Side-chain swaps in a minibinder against ribonuclease H

The target is ribonuclease H from Sporisorium.

Target sequence: MRSFDEYDIRPITYRKYIFVYCDGSCFHNGKPWARAGYGVFFPDPELEHLTGAERLDGDPQTNNRAKIMALIRSAVLAPKDGRQVVIFSDSQYAMNCVGQWLDKWRCNGWRNAKGRVVANQDLIERLDDALSEHCRRPVLQYIESHAYNQGNDIADQLAKEACDKDY

Starting binder: GYYLNIYLDEYPDGSYYVVAEEEYKKGGEYVSDIIVPFAFKSDRNLSEDEVIERAKEELKKAQ

The two are predicted to dock like this:
Amino acid sequence: MRSFDEYDIRPITYRKYIFVYCDGSCFHNGKPWARAGYGVFFPDPELEHLTGAERLDGDPQTNNRAKIMALIRSAVLAPKDGRQVVIFSDSQYAMNCVGQWLDKWRCNGWRNAKGRVVANQDLIERLDDALSEHCRRPVLQYIESHAYNQGNDIADQLAKEACDKDY
Amino acid sequence: GYYLNIYLDEYPDGSYYVVAEEEYKKGGEYVSDIIVPFAFKSDRNLSEDEVIERAKEELKKAQ
């Protein structure tokens, strides 16, 4: 990466991006009675109506599935009006699934290093499809959980509230 | 050269959403890549120069 001094800085451009935070949560993760949910937060007041929380539908109820679903819903809900979308997530797992590992899995029949069928293929493929529906593929940006990021905190709280919903 | 494009959204709650892109000419065409997207809050209105200084700080972290 170049140092800042090596650039000619152009005038600032306004309002060319869409930003969204998402997170997933799972109460009693790993137990038969686990309850998972996910939240999506749009910080732009014009998009506030898209902010929401949903219970994870279907089995298994896991934290990782909720975090993948949060990315899917972010991509589905974000306007497809030509602006570049940035999705903030604290799930390195979900981002690696669709970013690093997907192409290899498609070539090897969805097998992990131990030769077993990869978990969550259904949602990983749905995520890739949702990202691909944008003219410009959304950028997935990692953020640390619990690092005093207000947008991520809001998405996390939405996800936790969703875990108690009945679906 | 190399250009740095800075994109900014400012919201009423005092939050600033920023994307820094690198842009350069290759093969007669401009190519651009996102270097870093970030967000922060401020208790006061920031000038464009202050936003640019904050982007410098974020670029250092991305290294």
């Amino acid at each position: 990466m170049r140092s800042f001094d090596e650039y000619d800085i152009r005038p600032i451009t306004y309002r060319k991006y869409i930003f969204v935070y998402c997170d997933g949560s799972c109460f009693h993760n790993g137990k038969p009675w686990a309850r998972a949910g996910y939240g999506v937060f749009f910080p732009d007041p014009e998009l506030e109506h898209l902010t929401g929380a949903e219970r994870l539908d279907g089995d298994p109820q896991t934290n990782n599935r909720a975090k993948i679903m949060a990315l899917i819903r972010s991509a589905v809900l974000a306007p497809k009006d030509g602006r570049q979308v940035v999705i903030f997530s604290d799930s390195q797992y979900a981002m690696n699934c669709v970013g690093q590992w997907l192409d290899k899995w498609r070539c090897n029949g969805w097998r992990n290093a131990k030769g077993r069928v990869v978990a969550n293929q259904d949602l990983i493929e749905r995520l890739d499809d949702a990202l691909s529906e944008h003219c410009r593929r959304p950028v997935l940006q990692y953020i640390e959980s619990h690092a005093y990021n207000q947008g991520n905190d809001i998405a996390d709280q939405l996800a936790k509230e969703a875990c108690d919903k009945d679906y | 050269g190399y250009y740095l494009n800075i994109y900014l959204d400012e919201y009423p709650d005092g939050s600033y959403y920023v994307v820094a892109e690198e842009e350069y000419k290759k093969g007669g065409e401009y190519v651009s890549d996102i270097i870093v997207p970030f967000a922060f809050k401020s208790d006061r209105n920031l000038s464009e120069d202050e936003v640019i200084e904050r982007a410098k700080e974020e670029l250092k972290k991305a290294q």

All structures and binding changes here are computed predictions, not laboratory measurements.

Q: Binder Leu4 rests against target Phe4, Tyr7 and Ile9. Does the Leu4Ala swap weaken or strengthen the binder's hold on the target?

A: It weakens it, the prediction says. Alanine keeps the backbone hydrogen bonds but loses target Phe4 and Ile9, probably leaving a hydrophobic hollow underfilled. The starting binder remains the parent, which changes only when a design outranks it.

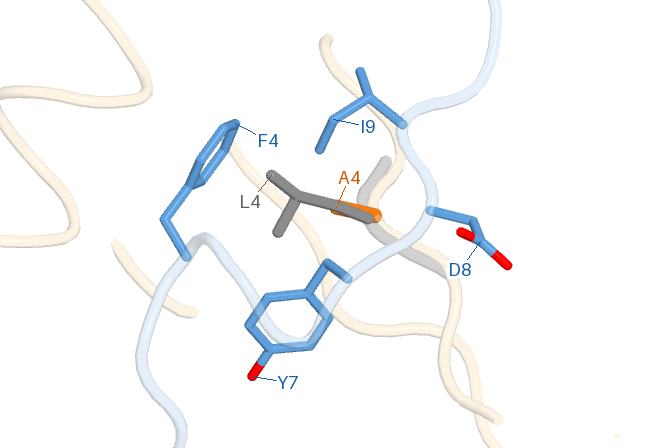
Leu4Ala beside target Phe4, Tyr7 and Ile9, with the old side chain gray, the new one orange and target residues blue. Dashes in these pictures mark polar contacts in a single prediction; the discussion ignores those that don't recur across predictions.

Q: Binder Leu8 touches target Ile12 and Tyr14, while binder Glu22 forms a salt bridge with target Arg2 and a hydrogen bond with target Tyr7. Will Leu8Gln/Glu22Met engage the target more strongly?

A: No, far less strongly in the prediction, which finds no reliable placement. Glutamine may be too polar for its site, and methionine cannot form a salt bridge. Either could be responsible.

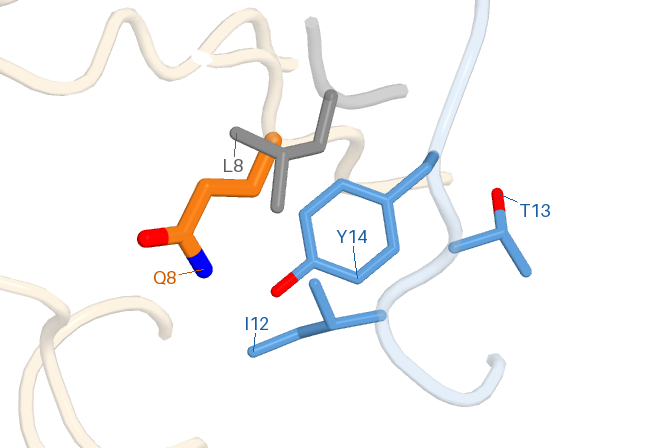
Leu8Gln beside target Ile12, Thr13 and Tyr14.

Q: Binder Tyr3 lies against target Asp8 and Arg10, whose backbone pairs with that of binder Leu4. Binder Ala62 grazes target Met1. How should Tyr3Phe/Leu4Pro/Ala62Leu rank against the parent?

A: Far below it, with no convincing modelled complex. Proline lacks the amide hydrogen used in strand pairing, making it the likeliest culprit of the three.

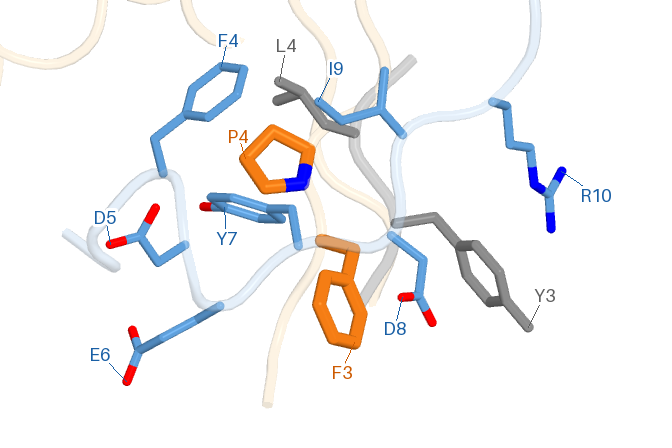
Tyr3Phe/Leu4Pro, overlaid on the parent's pose, near target Asp8, Ile9 and Arg10.

Q: Binder Tyr11 covers target Pro43, Asp44 and Pro45, and binder Lys56 leans on target Phe4. Does Tyr11His/Lys56Ile give a better or a worse binder?

A: A much worse one is predicted, and its placement is uncertain. The smaller, more polar histidine may cover the prolines poorly, though the isoleucine could also contribute.

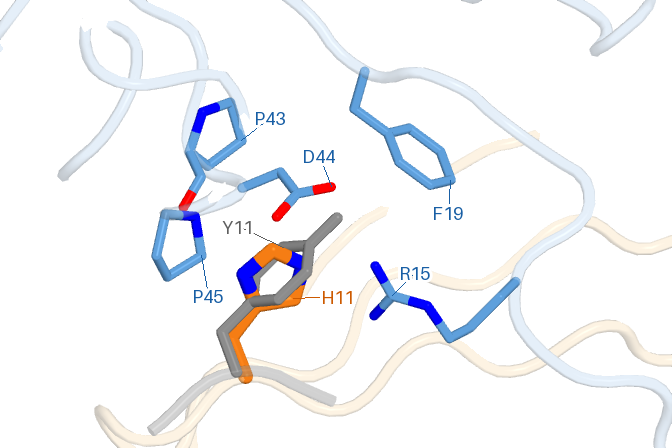
Tyr11His, overlaid on the parent's pose, near target Pro43, Asp44 and Pro45.

Q: Binder Tyr2 contacts target Arg2 and Tyr7, binder Glu48 meets target Ile12 and Tyr14, and binder Lys56 touches target Phe4. Does binding improve or decline with Tyr2Gln/Glu48Tyr/Lys56Val?

A: Predicted binding declines sharply. Valine keeps its contact, but the hydrogen bonds to target Arg2 and Tyr14 vanish. The binder shifts, its Ile6 backbone pairing with target Arg10 instead of Thr13. The lost bonds may have helped keep the strand aligned.

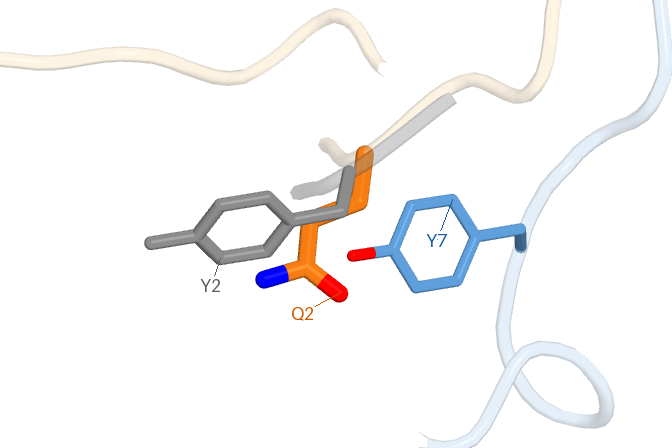
Tyr2Gln beside target Tyr7, with the parent overlaid on the new pose.

Q: Binder Tyr11 sits on the target's Pro43 to Pro45 loop, and binder Glu23 forms a salt bridge with target Arg10. Will Tyr11Ala/Glu23Arg strengthen binding?

A: No, binding is expected to be far weaker, and no dependable arrangement emerges. Alanine removes the ring from the loop, while arginine puts like charges together. Both plausibly hurt.

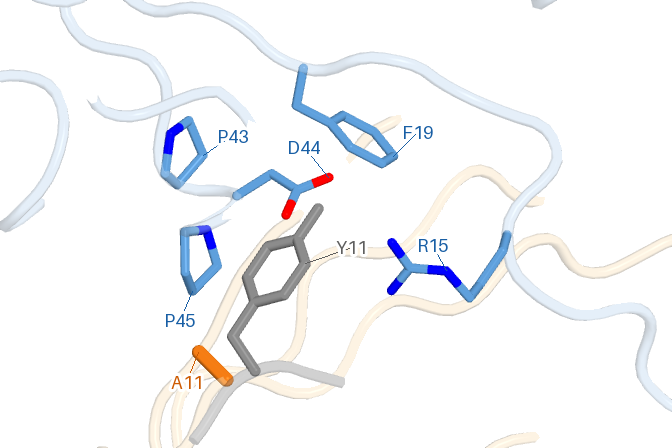
Tyr11Ala, overlaid on the parent's pose, near target Pro43, Asp44 and Pro45.

Q: Binder Tyr17 nestles among target Phe19, Tyr21, Pro43 and Phe88, and binder Ala39 brushes target Tyr21. Where does Tyr17Trp/Ala39Tyr rank?

A: Far below the parent, without a trustworthy predicted pose. Two enlarged side chains near target Tyr21 may overcrowd this aromatic patch.

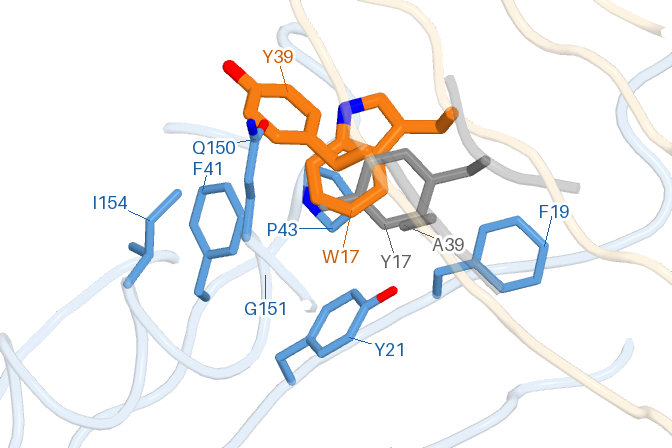
Tyr17Trp/Ala39Tyr near target Phe19, Tyr21 and Pro43.

Q: Binder Leu4 meets target Phe4, Tyr7 and Ile9, while binder Glu48 touches target Ile12 and hydrogen-bonds to target Tyr14. Is Leu4Phe/Glu48Asp a better or a worse binder?

A: Much worse, as computed. Both positions keep their partners, although binder Ile52 loses target Phe4 and binder Gln63 loses target Met1. The bulkier ring may nudge the binder's helix away, but the contacts hardly explain so large a drop.

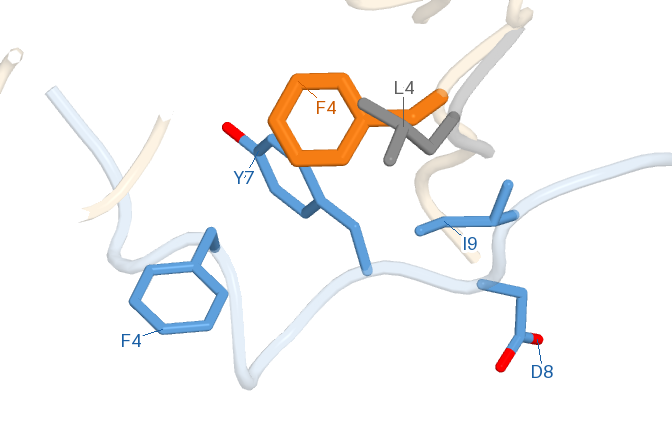
Leu4Phe among target Phe4, Tyr7 and Ile9.

Q: Binder Tyr2 hydrogen-bonds to target Arg2, and binder Tyr17 to target Tyr21 in the aromatic patch. Does Tyr2Arg/Tyr17Val help or harm binding?

A: It greatly harms predicted binding and leaves the docking unresolved. Arginine may repel target Arg2, and valine is probably too short to span the patch.

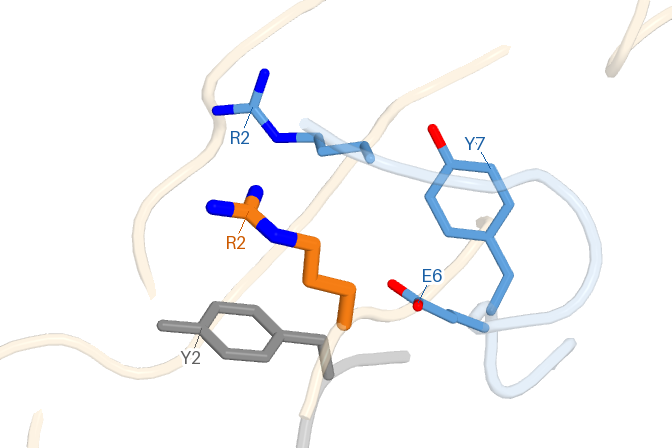
Tyr2Arg near target Arg2, Glu6 and Tyr7.

Q: Binder Leu8 and Glu48 both contact target Ile12 and Tyr14, and binder Lys41 hydrogen-bonds to target Gln150. Will Leu8Ala/Lys41Arg/Glu48Lys hold the target more tightly?

A: No, less tightly, by the prediction. Binder Arg41 keeps the hydrogen bond, but Ala8 only skims the target and Lys48 makes no lasting contact. Uncovering target Ile12 and Tyr14 is the likely cost.

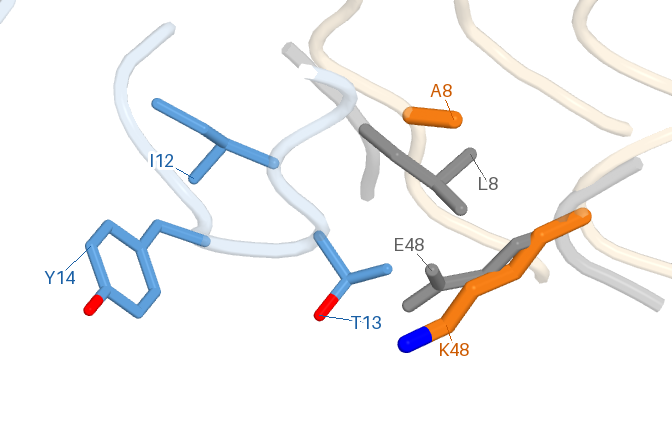
Leu8Ala/Glu48Lys near target Ile12, Thr13 and Tyr14.

Q: Binder Ile6 touches target Ile12, binder Tyr7 lies along target Thr13, Lys16 and Tyr17, and binder Pro37 meets target Val86 and Gln141. How does Ile6Thr/Tyr7Phe/Pro37Ile compare with the parent?

A: It ranks far lower in predicted binding. Binder Ile37 adds target Phe88, and binder Phe7 now meets target Ile12, Arg15, Tyr17 and Phe19. The backbone of binder Thr6 pairs with target Arg10 and Ile12 instead of Thr13, which binder Leu8 also loses. This suggests that the strand has slipped out of register.

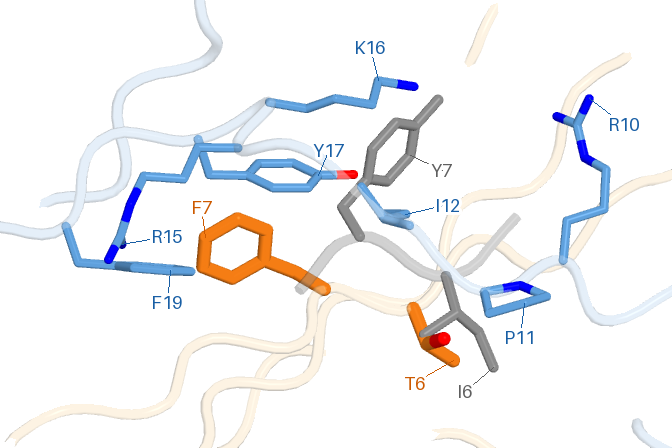
Ile6Thr/Tyr7Phe near target Arg10, Ile12, Tyr17 and Phe19.

Q: Binder Leu4 contacts target Phe4, Tyr7 and Ile9, binder Tyr11 covers the target's proline loop, and binder Pro37 touches target Val86 and Gln141. Does Leu4Phe/Tyr11Glu/Pro37Leu yield a better or a worse binder?

A: A far worse one, computationally, with no settled pose. Glutamate replaces a ring with a negative charge near target Asp44, and phenylalanine may crowd its site. The separate effects are unknown.

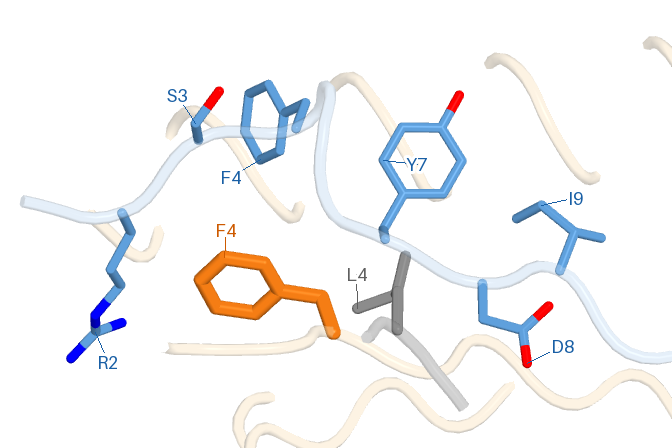
Leu4Phe near target Arg2, Phe4, Tyr7 and Ile9.

Q: Binder Glu21 and Lys41 hydrogen-bond to target Tyr17 and Gln150, respectively, and binder Ile34 rests on target Tyr17, Gln84 and Val139. Does binding get worse or better with Glu21Met/Ile34Arg/Lys41Glu?

A: Far worse, the prediction indicates, and the binder cannot be placed reliably. The swaps may disrupt both hydrogen bonds while bringing a charge into a largely nonpolar contact.

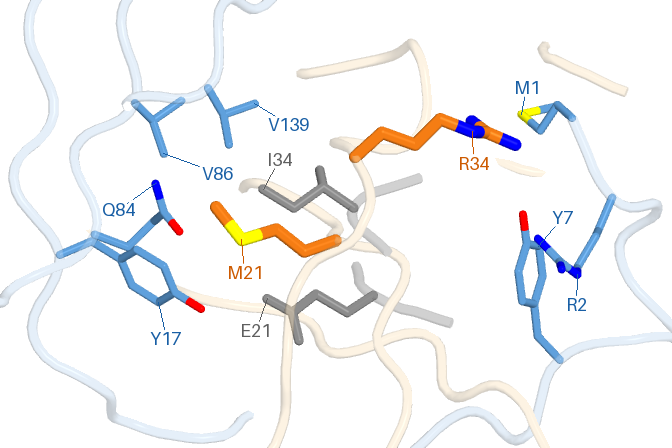
Glu21Met/Ile34Arg near target Tyr17, Gln84 and Val139.

Q: Binder Asp9 touches target Arg15 and Phe19 and hydrogen-bonds to that arginine's backbone. Will Asp9Asn engage the target more strongly?

A: Yes, more strongly as modelled, and this design becomes the parent. Asparagine stays against target Phe19 and bonds to the backbone of both target Arg15 and Tyr17. Its amide can donate as well as accept hydrogen bonds, whereas aspartate only accepts, which probably explains the gain.

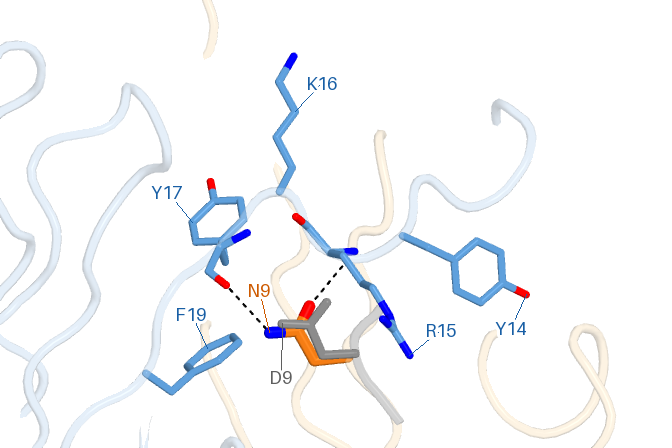
Asp9Asn beside target Arg15, Tyr17 and Phe19.

Q: Binder Asn9 bonds to the target backbone, binder Tyr11 covers the proline loop, and binder Glu23 pairs with target Arg10. Where should Asn9Lys/Tyr11Arg/Glu23Thr rank?

A: Far below the parent, with no credible computed complex. The amide, the ring and the acidic partner all go at once, and the new positive charges may be unwelcome near target Arg15.

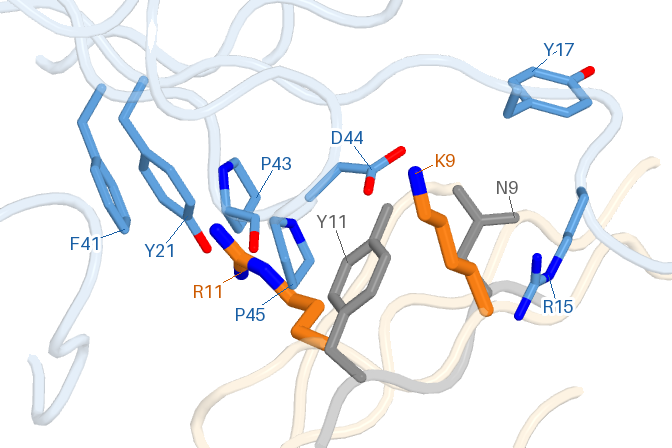
Asn9Lys/Tyr11Arg, overlaid on the parent's pose, near target Arg15, Tyr17 and Asp44.

Q: Binder Tyr17 contacts target Phe19, Tyr21, Pro43 and Phe88, while binder Ile35 only grazes target Tyr7. Does Tyr17His/Ile35Leu give a better or a worse binder?

A: A better one is predicted, so both swaps pass into the parent. Histidine loses target Phe88 but keeps the rest, including the hydrogen bond to target Tyr21. Leucine remains a marginal contact, and binder Ile52 gains target Ile12. Subtle repacking may help, but the contacts do not show which swap matters.

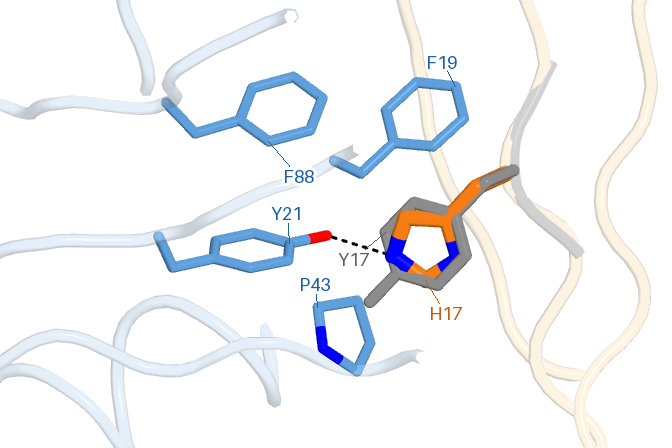
Tyr17His among target Phe19, Tyr21, Pro43 and Phe88.

Q: Binder His17 meets target Phe19, Tyr21 and Pro43, binder Pro37 now touches target Val86, Phe88 and Gln141, and binder Leu59 lies on target Phe4. Does binding rise or fall with His17Tyr/Pro37Ile/Leu59Ile?

A: Predicted binding rises, making this the parent. The restored tyrosine regains target Phe88, binder Ile37 keeps proline's partners, and binder Ile59 adds target Met1, though binder Glu21 and Ile34 shed some contacts. Fuller hydrophobic coverage is a plausible reason, with no single swap isolated. Pro37Ile is evidently tolerable here, so its earlier poor showing may reflect its companions.

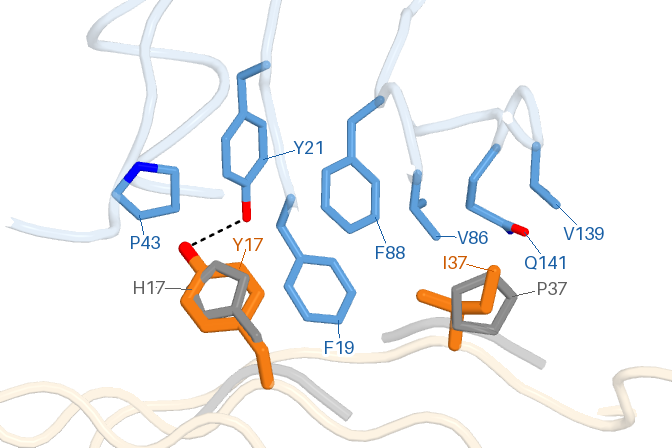
His17Tyr/Pro37Ile near target Phe19, Tyr21, Val86 and Phe88.

Q: Binder Asn9 bonds to the backbone of target Arg15 and Tyr17, binder Ile34 touches target Val139, and binder Ile59 meets target Met1 and Phe4. Will Asn9Ser/Ile34Leu/Ile59Glu bind more strongly?

A: No, weaker binding is predicted. Serine loses the hydrogen bonds, leucine scarcely reaches target Val139, and glutamate gives up target Met1. Other contacts rearrange, with gains around target Phe4 and losses at target Ile12. Serine's short reach probably contributes to the drop.

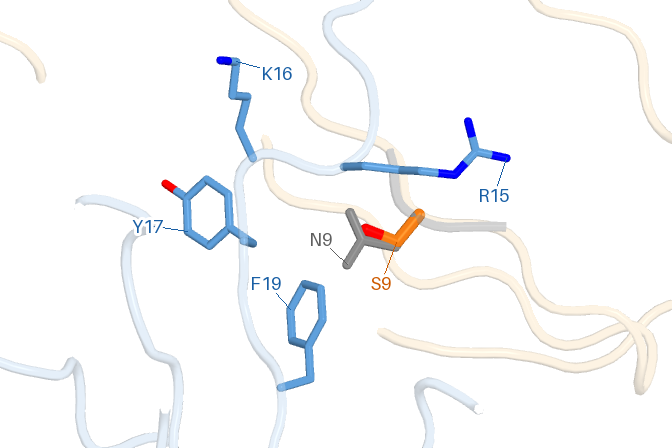
Asn9Ser beside target Arg15, Tyr17 and Phe19.

The best design overall carries Asp9Asn/Ile35Leu/Pro37Ile/Leu59Ile. It ranks far above the start in predicted binding, and its interface is modelled with confidence.

Final binder: GYYLNIYLNEYPDGSYYVVAEEEYKKGGEYVSDILVIFAFKSDRNLSEDEVIERAKEEIKKAQ

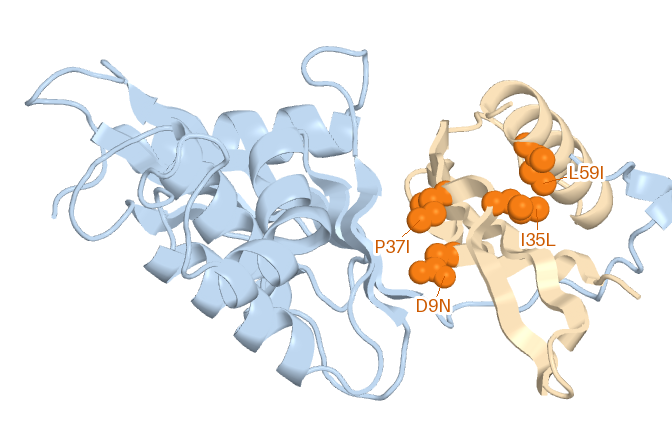
The final complex, with the target pale blue, the binder pale orange and side chains that differ from the start as orange spheres.

The predictions favor a binder whose first strand pairs, through positions 4, 6 and 8, with the target backbone between Asp8 and Arg15. Medium-sized aliphatic side chains suit these positions, covering target Tyr7, Ile9, Ile12 and Tyr14. The clearest evidence, from single swaps, supports leucine over alanine at binder position 4 and asparagine over aspartate at 9.

Combined swaps suggest the rest. On the binder, they favor tyrosines at 2 and 11, a hydrogen-bonding ring such as tyrosine or histidine at 17, and aliphatic residues at 34, 35, 37 and 59. Binder glutamates at 22, 23 and 48 complement target Arg2, Arg10 and Tyr14, respectively. The predictions argue against proline within the pairing strand, smaller or polar residues at its hydrophobic contacts, oversized rings at binder positions 4 and 17, and charges that face like charges on the target.